Interviewer: The target is an archaeal protein containing the ligand binding domain of an AsnC/Lrp transcription regulator.

Target sequence: MEEMGTIRGYTIREGGVGLTALIRIKVSPGAEIGTFAGEVTGWEGVEILYEVSGEADLIALVHVDDTMALRALLDRMWMAAPTEIASTTTELVLEQY

Starting nanobody, numbered sequentially along its chain: QVQLVESGGGLVQAGGSLRLSCAASGSISSLYLMGWYRQAPGKQRELVAVILSSGRTKYADSVEGRSTISSDNAKNTVYLQLSSLKPEDTAVYYCNAKSRIGWEFSPEDNYWGQGTQVTVSS

Structure prediction before any mutation:
């Protein structure tokens, strides 16, 4: 079975977005993140960026074609703010109700 | 864990050049984002340049056009070539490395060298 196949061996998804993920971002103490946040919200694949309370400081909801595109997006985040970001945790969305 | 050792700093006249080296040792297979930062007396530490394991680079505006970051994977070493040096480039230069496991970057996977002094005289 092909990775994207579902029925009768092969099913090809036309023009579909393959993955949805939540990227949880902690920022370094005292870091200024306004510039980073303004940039990220304009990137293709980023639906919205939330500033939240709790263990993470920001959560990005993203839609990308595949795991390579997800990695490239994470690379881009870290290159944009290598001193301001302390850590990231990525969760793939398996289902939306 | 990862140890980072910087070298190549020193005293140089304005207009001169230096090549800084950062040799990495230890558990280096997961190193992903490496870079150089500097801190001048009385100032906050600032980014100079970063390089991804893929070879992609980013430079601070203050050194763009006057610096080149590169890597030699055979020696596990990252270089910063500085040219057209100015007195305002005087600082302690620090190597930084971050590792990644899967999709995650963690604060404990963030490594710093002890720094190398660069002094540019007029």
């Amino acid at each position: 079975m092909e990775e994207m196949g579902t029925i009768r061996g092969y099913t090809i998804r036309e023009g579909g977005v393959g993955l949805t993920a939540l990227i949880r971002i902690k920022v370094s103490p005292g870091a200024e993140i306004g510039t980073f946040a303004g940039e990220v919200t304009g990137w293709e694949g980023v639906e919205i960026l939330y500033e939240v309370s709790g263990e993470a400081d920001l959560i990005a909801l993203v839609h990308v074609d595949d795991t390579m595109a997800l990695r490239a997006l994470l690379d881009r985040m870290w290159m944009a703010a290598p001193t301001e970001i302390a850590s990231t945790t990525t969760e793939l969305v398996l289902e939306q109700y | 864990q990862v140890q980072l050792v910087e070298s190549g700093g020193g005293l140089v006249q304005a207009g001169g050049s230096l090549r800084l080296s950062c040799a990495a040792s230890g558990s280096i297979s997961s190193l992903y984002l490496m870079g150089w930062y500097r801190q001048a007396p009385g100032k906050q530490r600032e980014l100079v340049a970063v390089i991804l394991s893929s070879g992609r680079t980013k430079y601070a505006d203050s050194v763009e056009g006057r610096s080149t970051i590169s890597s030699d994977n055979a020696k596990n070493t990252v270089y910063l070539q500085l040219s057209s040096l100015k007195p305002e480039d005087t600082a302690v230069y620090y190597c930084n490395a971050k590792s990644r496991i899967g999709w995650e970057f963690s604060p404990e996977d963030n490594y710093w060298g002890q720094g190398t002094q660069v002094t540019v005289s007029s």

Designer: The structures are models, and every effect on binding is a prediction drawn from them.

Interviewer: The first mutant pairs Arg100Asp with Phe105Tyr, both in the binder's CDR3. Arg100 forms a salt bridge with target Asp75 and lies against the like-charged Arg71. Phe105 rests on target Trp78 and makes a backbone hydrogen bond with Thr88. How does predicted binding change?

Designer: It erodes. The pose shifts, Asp100 hydrogen-bonds to target Thr88 and Thr90, and Tyr105 finds no lasting contact. Those bonds apparently cannot repay the lost salt bridge and ring packing.

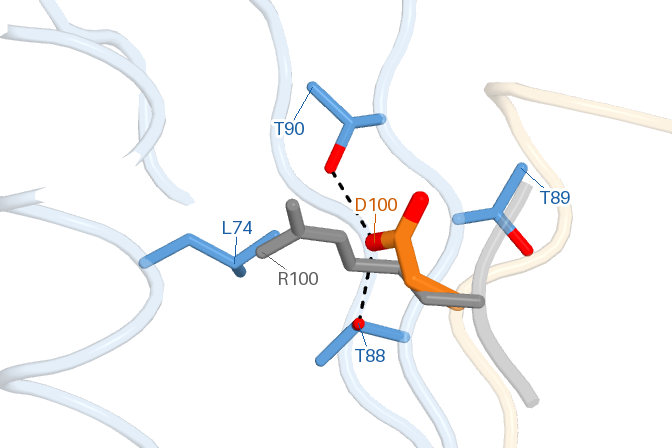
Arg100Asp near target Leu74, Thr88, Thr89 and Thr90, with the old binder overlaid on the new pose, the old side chain gray, the new one orange and target residues blue. In every panel, a dashed line is a polar contact in that particular model; only those that persist from model to model count as bonds in the text.

Interviewer: Next come Trp103His and Ser106Tyr in CDR3. Trp103 nestles among target Thr67, Leu70, Arg71, Leu74 and Thr90, while Ser106 grazes Ala86 and Ser87. Stronger binder, weaker binder or no change?

Designer: Much weaker, by prediction. No reliable pose emerges. Histidine may be too polar for that leucine-lined patch, but tyrosine could also be responsible.

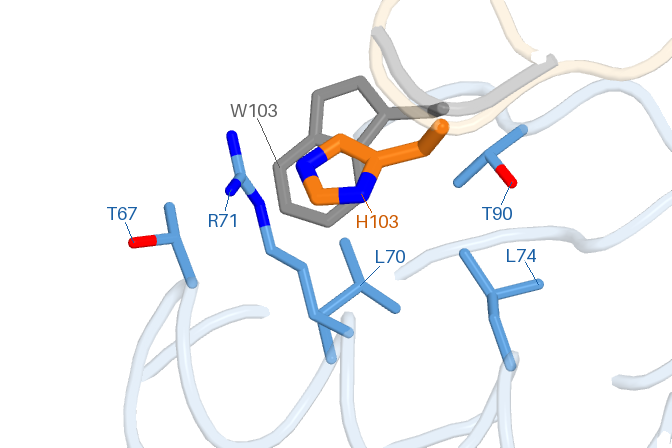
Trp103His with target Thr67, Leu70, Arg71, Leu74 and Thr90.

Interviewer: Take Trp103Phe at the same patch, plus Tyr32Phe in CDR1, where the tyrosine hydrogen-bonds to target Asp75. Would binding suffer?

Designer: No, it is predicted to improve, and this mutant becomes the parent. Phe103 keeps the tryptophan's neighbors and adds a backbone hydrogen bond to target Thr90. Phe32, lacking a hydroxyl, leans on target Trp78 instead. Binder Lys98 loses a hydrogen bond to target Pro82. Better nonpolar packing may explain the gain, though neither replacement can claim it alone.

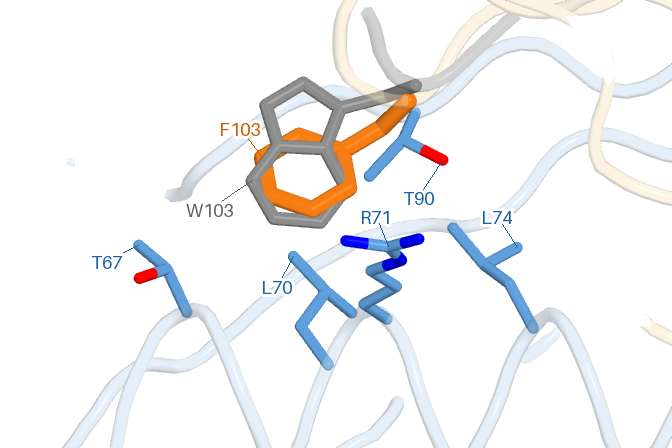
Trp103Phe with target Thr67, Leu70, Arg71, Leu74 and Thr90.

Interviewer: Now Leu52Ser and Arg100Trp. Leu52, in CDR2, sits against target Asp75 and Met79, and Arg100 pairs with that same aspartate. Is this predicted to be the better binder?

Designer: No, far worse. Ser52 reaches only Met79. Trp100 lies on target Arg71 and Leu74 but cannot form a salt bridge, and binder Glu104 loses its hydrogen bond to target Thr90. Stripping Asp75 of both partners is a plausible cause.

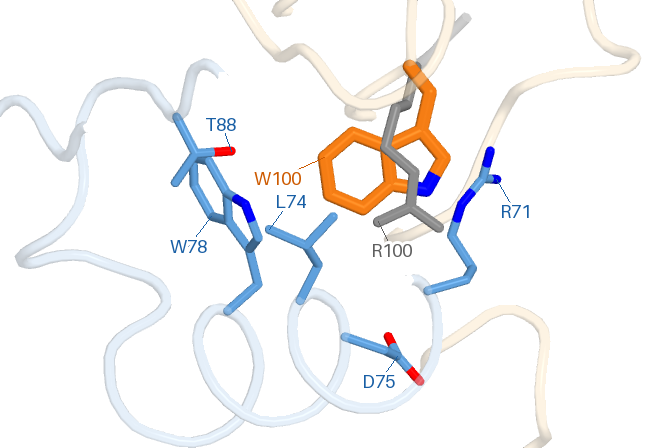
Arg100Trp with target Arg71, Leu74, Asp75, Trp78 and Thr88.

Interviewer: Consider Ser53Pro and Phe105Leu. Ser53, in CDR2, has no regular partner, while Phe105 now covers target Trp78, Ala86 and Ser87. True or false: this mutant would favor binding.

Designer: False; it is predicted to disfavor it. Leu105 keeps Trp78 and the backbone bond to target Thr88 but misses Ala86 and Ser87, probably for want of a broad ring. Pro53 stays clear of the target, yet might distort its loop: binder Lys58 loses a hydrogen bond to target Met79, and binder Arg56 nears the like-charged target Arg76.

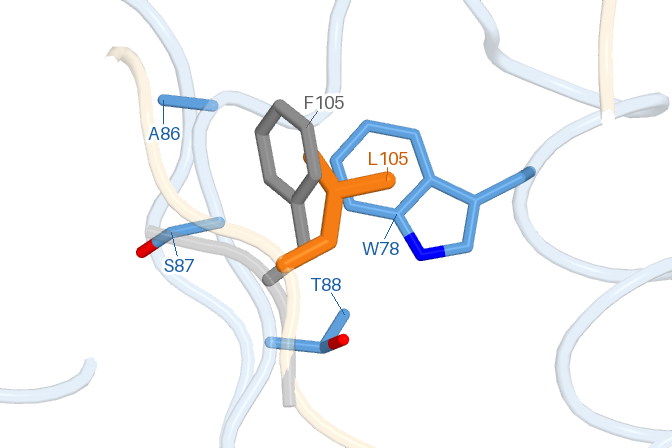
Phe105Leu with target Trp78, Ala86, Ser87 and Thr88.

Interviewer: Leu33, in CDR1, presses against target Trp78. Would Leu33Ile alone compromise the binder's hold?

Designer: Yes, the hold is predicted to loosen. Ile33 only brushes Trp78 and Met79. Isoleucine is just as hydrophobic but branches closer to the backbone, so shape seems to matter here.

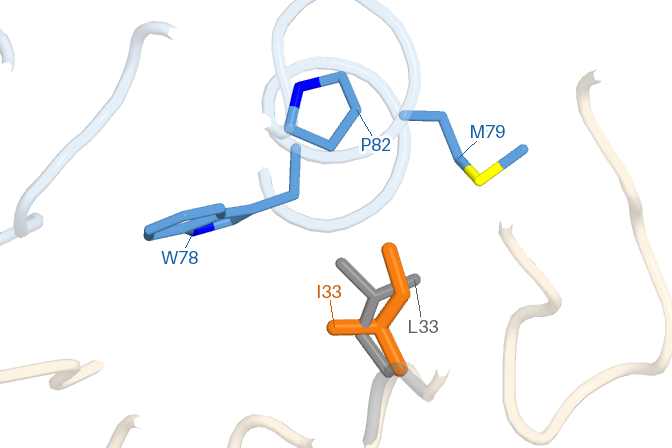
Leu33Ile with target Trp78, Met79 and Pro82.

Interviewer: Ser106 only skims target Ser87. What does Ser106Gln do to predicted binding?

Designer: It boosts it, giving a new parent. Gln106 hydrogen-bonds to Thr89 on the target's strand. The longer polar side chain likely spans a gap that serine cannot.

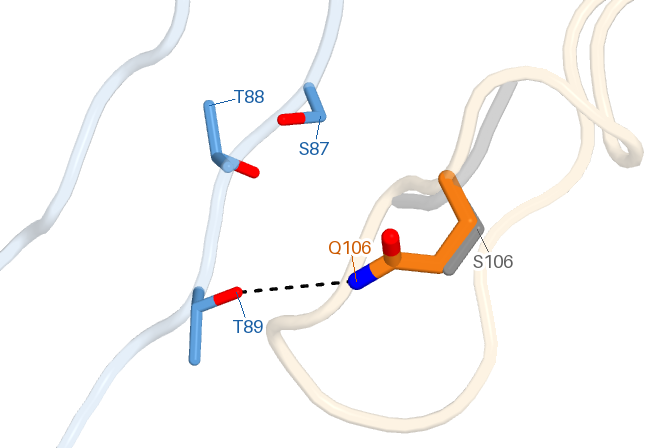
Ser106Gln with target Ser87, Thr88 and Thr89.

Interviewer: Arg100Phe with Phe103Arg swaps the arginine that pairs with target Asp75 and the ring beside Leu70 and Leu74. Does that come out stronger, weaker or unchanged?

Designer: Far weaker in the prediction, with no trustworthy pose. The salt bridge becomes impossible, and a positive charge would face leucines and target Arg71. Either could be costly.

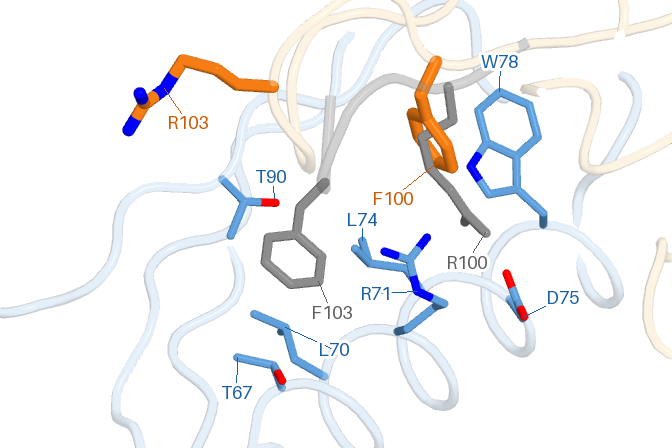
Arg100Phe and Phe103Arg overlaid on the parent's pose, with target Leu70, Arg71, Leu74, Asp75 and Trp78.

Interviewer: If Leu52Ser were made by itself, replacing the leucine against target Asp75 and Met79, would binding suffer?

Designer: Yes, it is expected to. Ser52 touches Met79 but loses Asp75, and is probably too small to fill the space. The drop is milder than with Arg100Trp alongside, suggesting that the tryptophan carried its own cost.

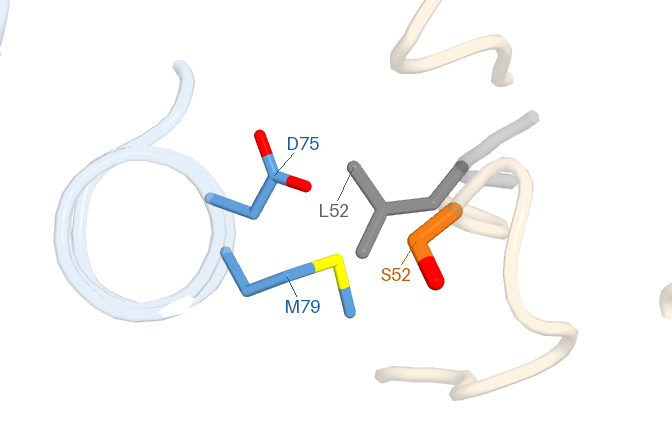
Leu52Ser with target Asp75 and Met79.

Interviewer: Also in CDR2, Val50 contacts target Met79 and Pro82, while Lys58 lies on Met79 and hydrogen-bonds to the backbone of Met79 and Ala80. Is Val50Gly with Lys58Ser predicted to bind better?

Designer: No, much worse. Gly50 hardly reaches Met79, and Ser58 touches it without making the hydrogen bonds. Lysine's long, positive side chain suits the exposed carbonyls at the end of a helix, so the mutant probably loses both a polar anchor and nonpolar packing.

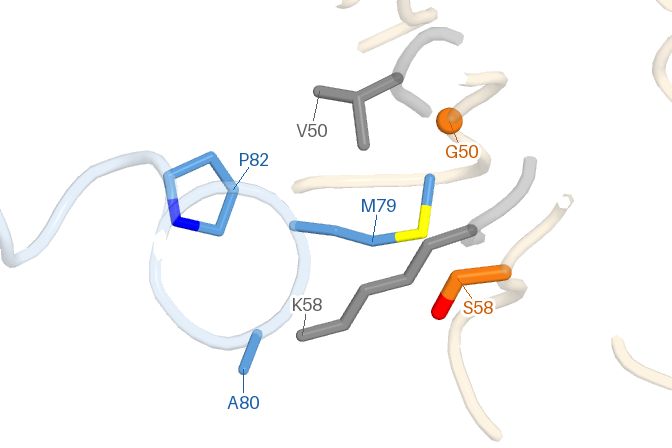
Val50Gly and Lys58Ser with target Met79, Ala80 and Pro82.

Interviewer: Leu52Phe puts a ring where leucine meets target Asp75 and Met79. True or false: that favors binding.

Designer: False; predicted binding falls. Phe52 gains target Trp78 and keeps Met79 but leaves Asp75, and binder Val50 loses Met79. With serine also worse, this position seems to need a close fit more than sheer bulk.

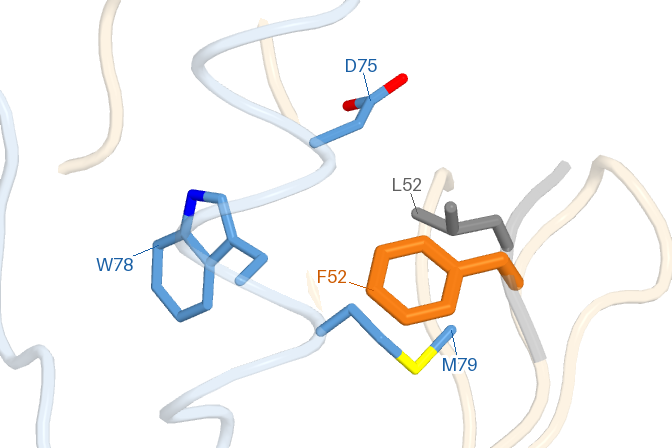
Leu52Phe with target Asp75, Trp78 and Met79.

Interviewer: Leu52Trp changes that leucine again, and Phe103Ile replaces the ring in the target's Leu70 and Leu74 patch. Would the pair compromise the hold?

Designer: Yes, severely, according to the model. The binder adopts a different pose, with Trp52 just grazing target Asp75 and Ile103 making no consistent contact. Tryptophan may be too large for one site, or isoleucine the wrong shape for the other.

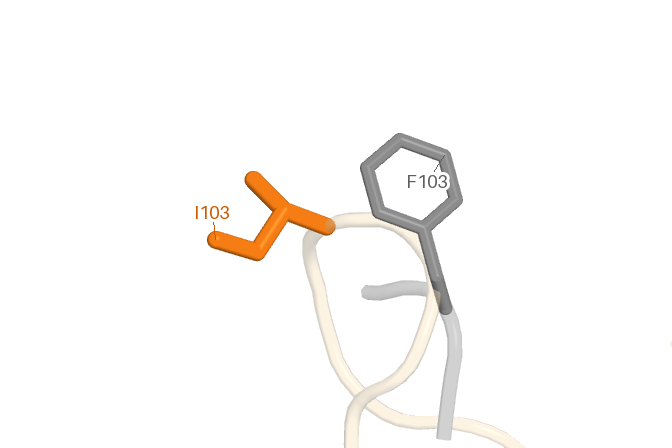
Phe103Ile with the old binder overlaid on the new pose and no target residue near enough to draw.

Interviewer: Asn110, in CDR3, has no steady partner on the target. How does Asn110Asp affect predicted binding?

Designer: It leaves it about as is, and the parent stays. Asp110 has no partner either, so the added charge presumably lies too far away to matter.

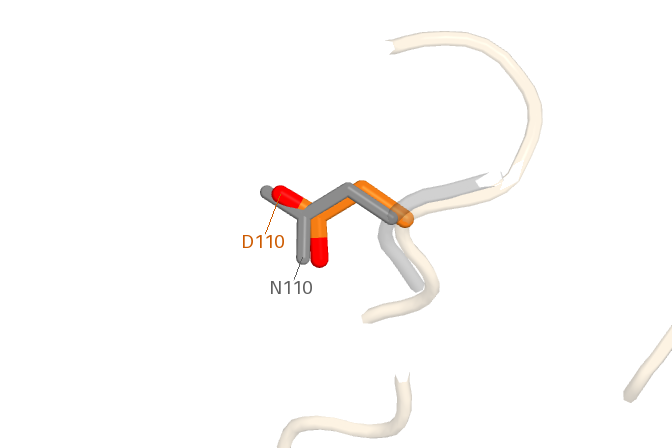
Asn110Asp, with no target residue near enough to draw.

Interviewer: Leu33Phe replaces the leucine on target Trp78, and Phe103Arg the ring beside Leu70, Arg71 and Leu74. Stronger, weaker or the same?

Designer: Predicted to be much weaker, without a dependable pose. Both mutants carrying Arg103 behave this way, which casts suspicion on a positive charge there, although neither isolates it.

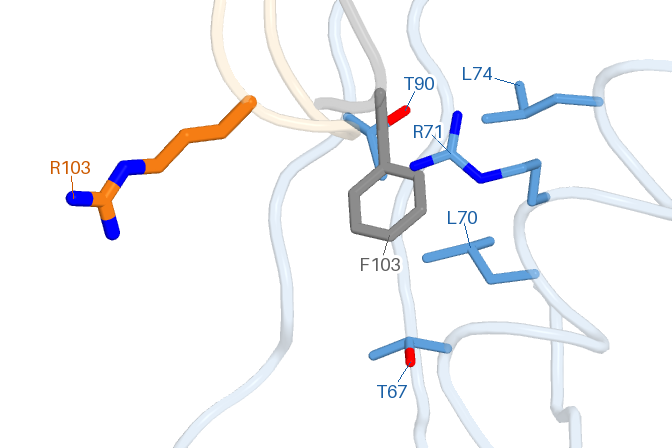
Phe103Arg overlaid on the parent's pose, with target Thr67, Leu70, Arg71, Leu74 and Thr90.

Interviewer: Suppose Leu33Met and Leu52Ala replace the leucines on target Trp78 and on Asp75 and Met79, respectively. Would binding suffer?

Designer: Yes, the predicted loss is large. Met33 reaches Trp78 and Met79, but Ala52 keeps only Met79. Binder Lys58 drops its hydrogen bond to Met79, and binder Arg56 approaches target Arg76. A small residue at 52 may again leave a gap, though methionine's share is unknown.

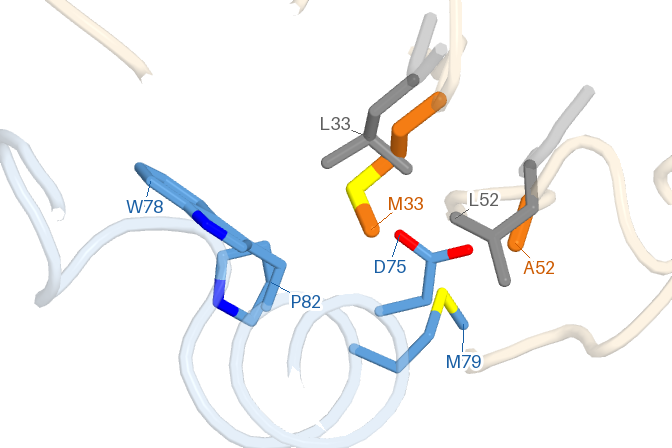
Leu33Met and Leu52Ala with target Asp75, Trp78, Met79 and Pro82.

Interviewer: Now Arg56Ser and Glu104Asp. Arg56, in CDR2, brushes target Met79. Glu104, in CDR3, rests on target Thr89 and hydrogen-bonds to the backbone of Thr90. Is this mutant predicted to bind better?

Designer: Yes, and it becomes the parent. Both new residues keep the old contacts. Binder Phe105 gains a backbone hydrogen bond to target Thr88, while Phe103 loses its own to Thr90. That exchange does not clearly explain the gain. Shorter aspartate might seat the loop better, or serine might avoid repulsion from target Arg76.

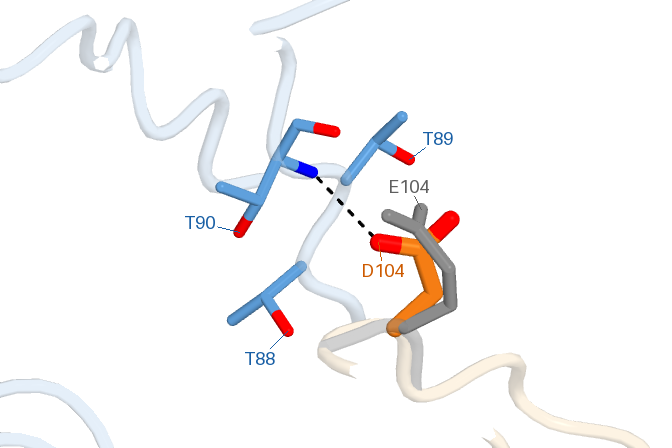
Glu104Asp with target Thr88, Thr89 and Thr90.

Interviewer: Phe103Val replaces the ring in the leucine-lined patch, and Pro107Tyr a CDR3 proline that skims target Ala86 and Ser87. True or false: these favor binding.

Designer: False; the prediction strongly disfavors them. Val103 makes no stable contact, and Tyr107 only grazes target Thr88 and Thr89. Binder Phe105 leaves target Trp78 for Leu70, Arg71 and Leu74, while Asp104 loses the strand. The loop appears to rearrange to fill the vacated patch, perhaps freed by losing its proline.

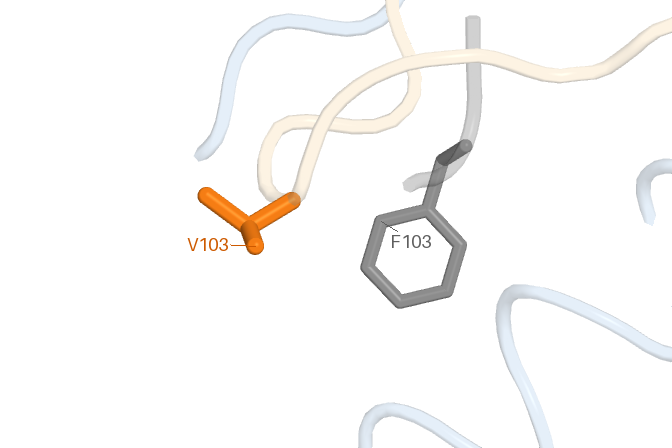
Phe103Val with the old binder overlaid on the new pose and no target residue near enough to draw.

Interviewer: Which design comes out best overall?

Designer: The one carrying Tyr32Phe, Arg56Ser, Trp103Phe, Glu104Asp and Ser106Gln. It is predicted to bind far better than the starting nanobody, with a confidently modeled interface.

Its sequence is: QVQLVESGGGLVQAGGSLRLSCAASGSISSLFLMGWYRQAPGKQRELVAVILSSGSTKYADSVEGRSTISSDNAKNTVYLQLSSLKPEDTAVYYCNAKSRIGFDFQPEDNYWGQGTQVTVSS

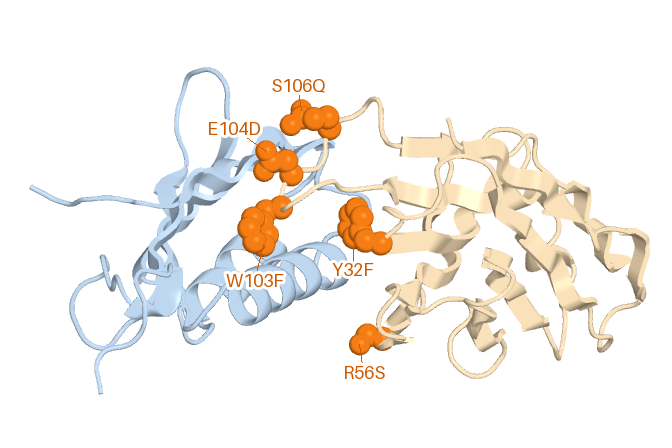
The final complex, with the target pale blue, the binder pale orange and side chains that differ from the start shown as orange spheres.

Interviewer: What does this target want from a binder?

Designer: The predictions favor well-fitted nonpolar groups along its helical face. Binder Phe103 fills the patch around target Leu70 and Leu74, while Phe32, Leu33 and Phe105 gather on target Trp78. Binder Val50 and Leu52 cover target Met79.

They also favor polar partners with the right reach: binder Arg100 for target Asp75, and Lys58 for the backbone of target Met79 and Ala80. Along the target's strand from Thr88 to Thr90, binder Asp104, the Phe105 backbone and Gln106 supply hydrogen bonds.

In the binder, they argue against changing the shape of Leu33 or making Leu52 smaller or bulkier. On the less direct evidence of paired replacements, they also discourage polar, charged or aliphatic side chains at 103, replacing Arg100 or Phe105, and trimming Val50 and Lys58 together.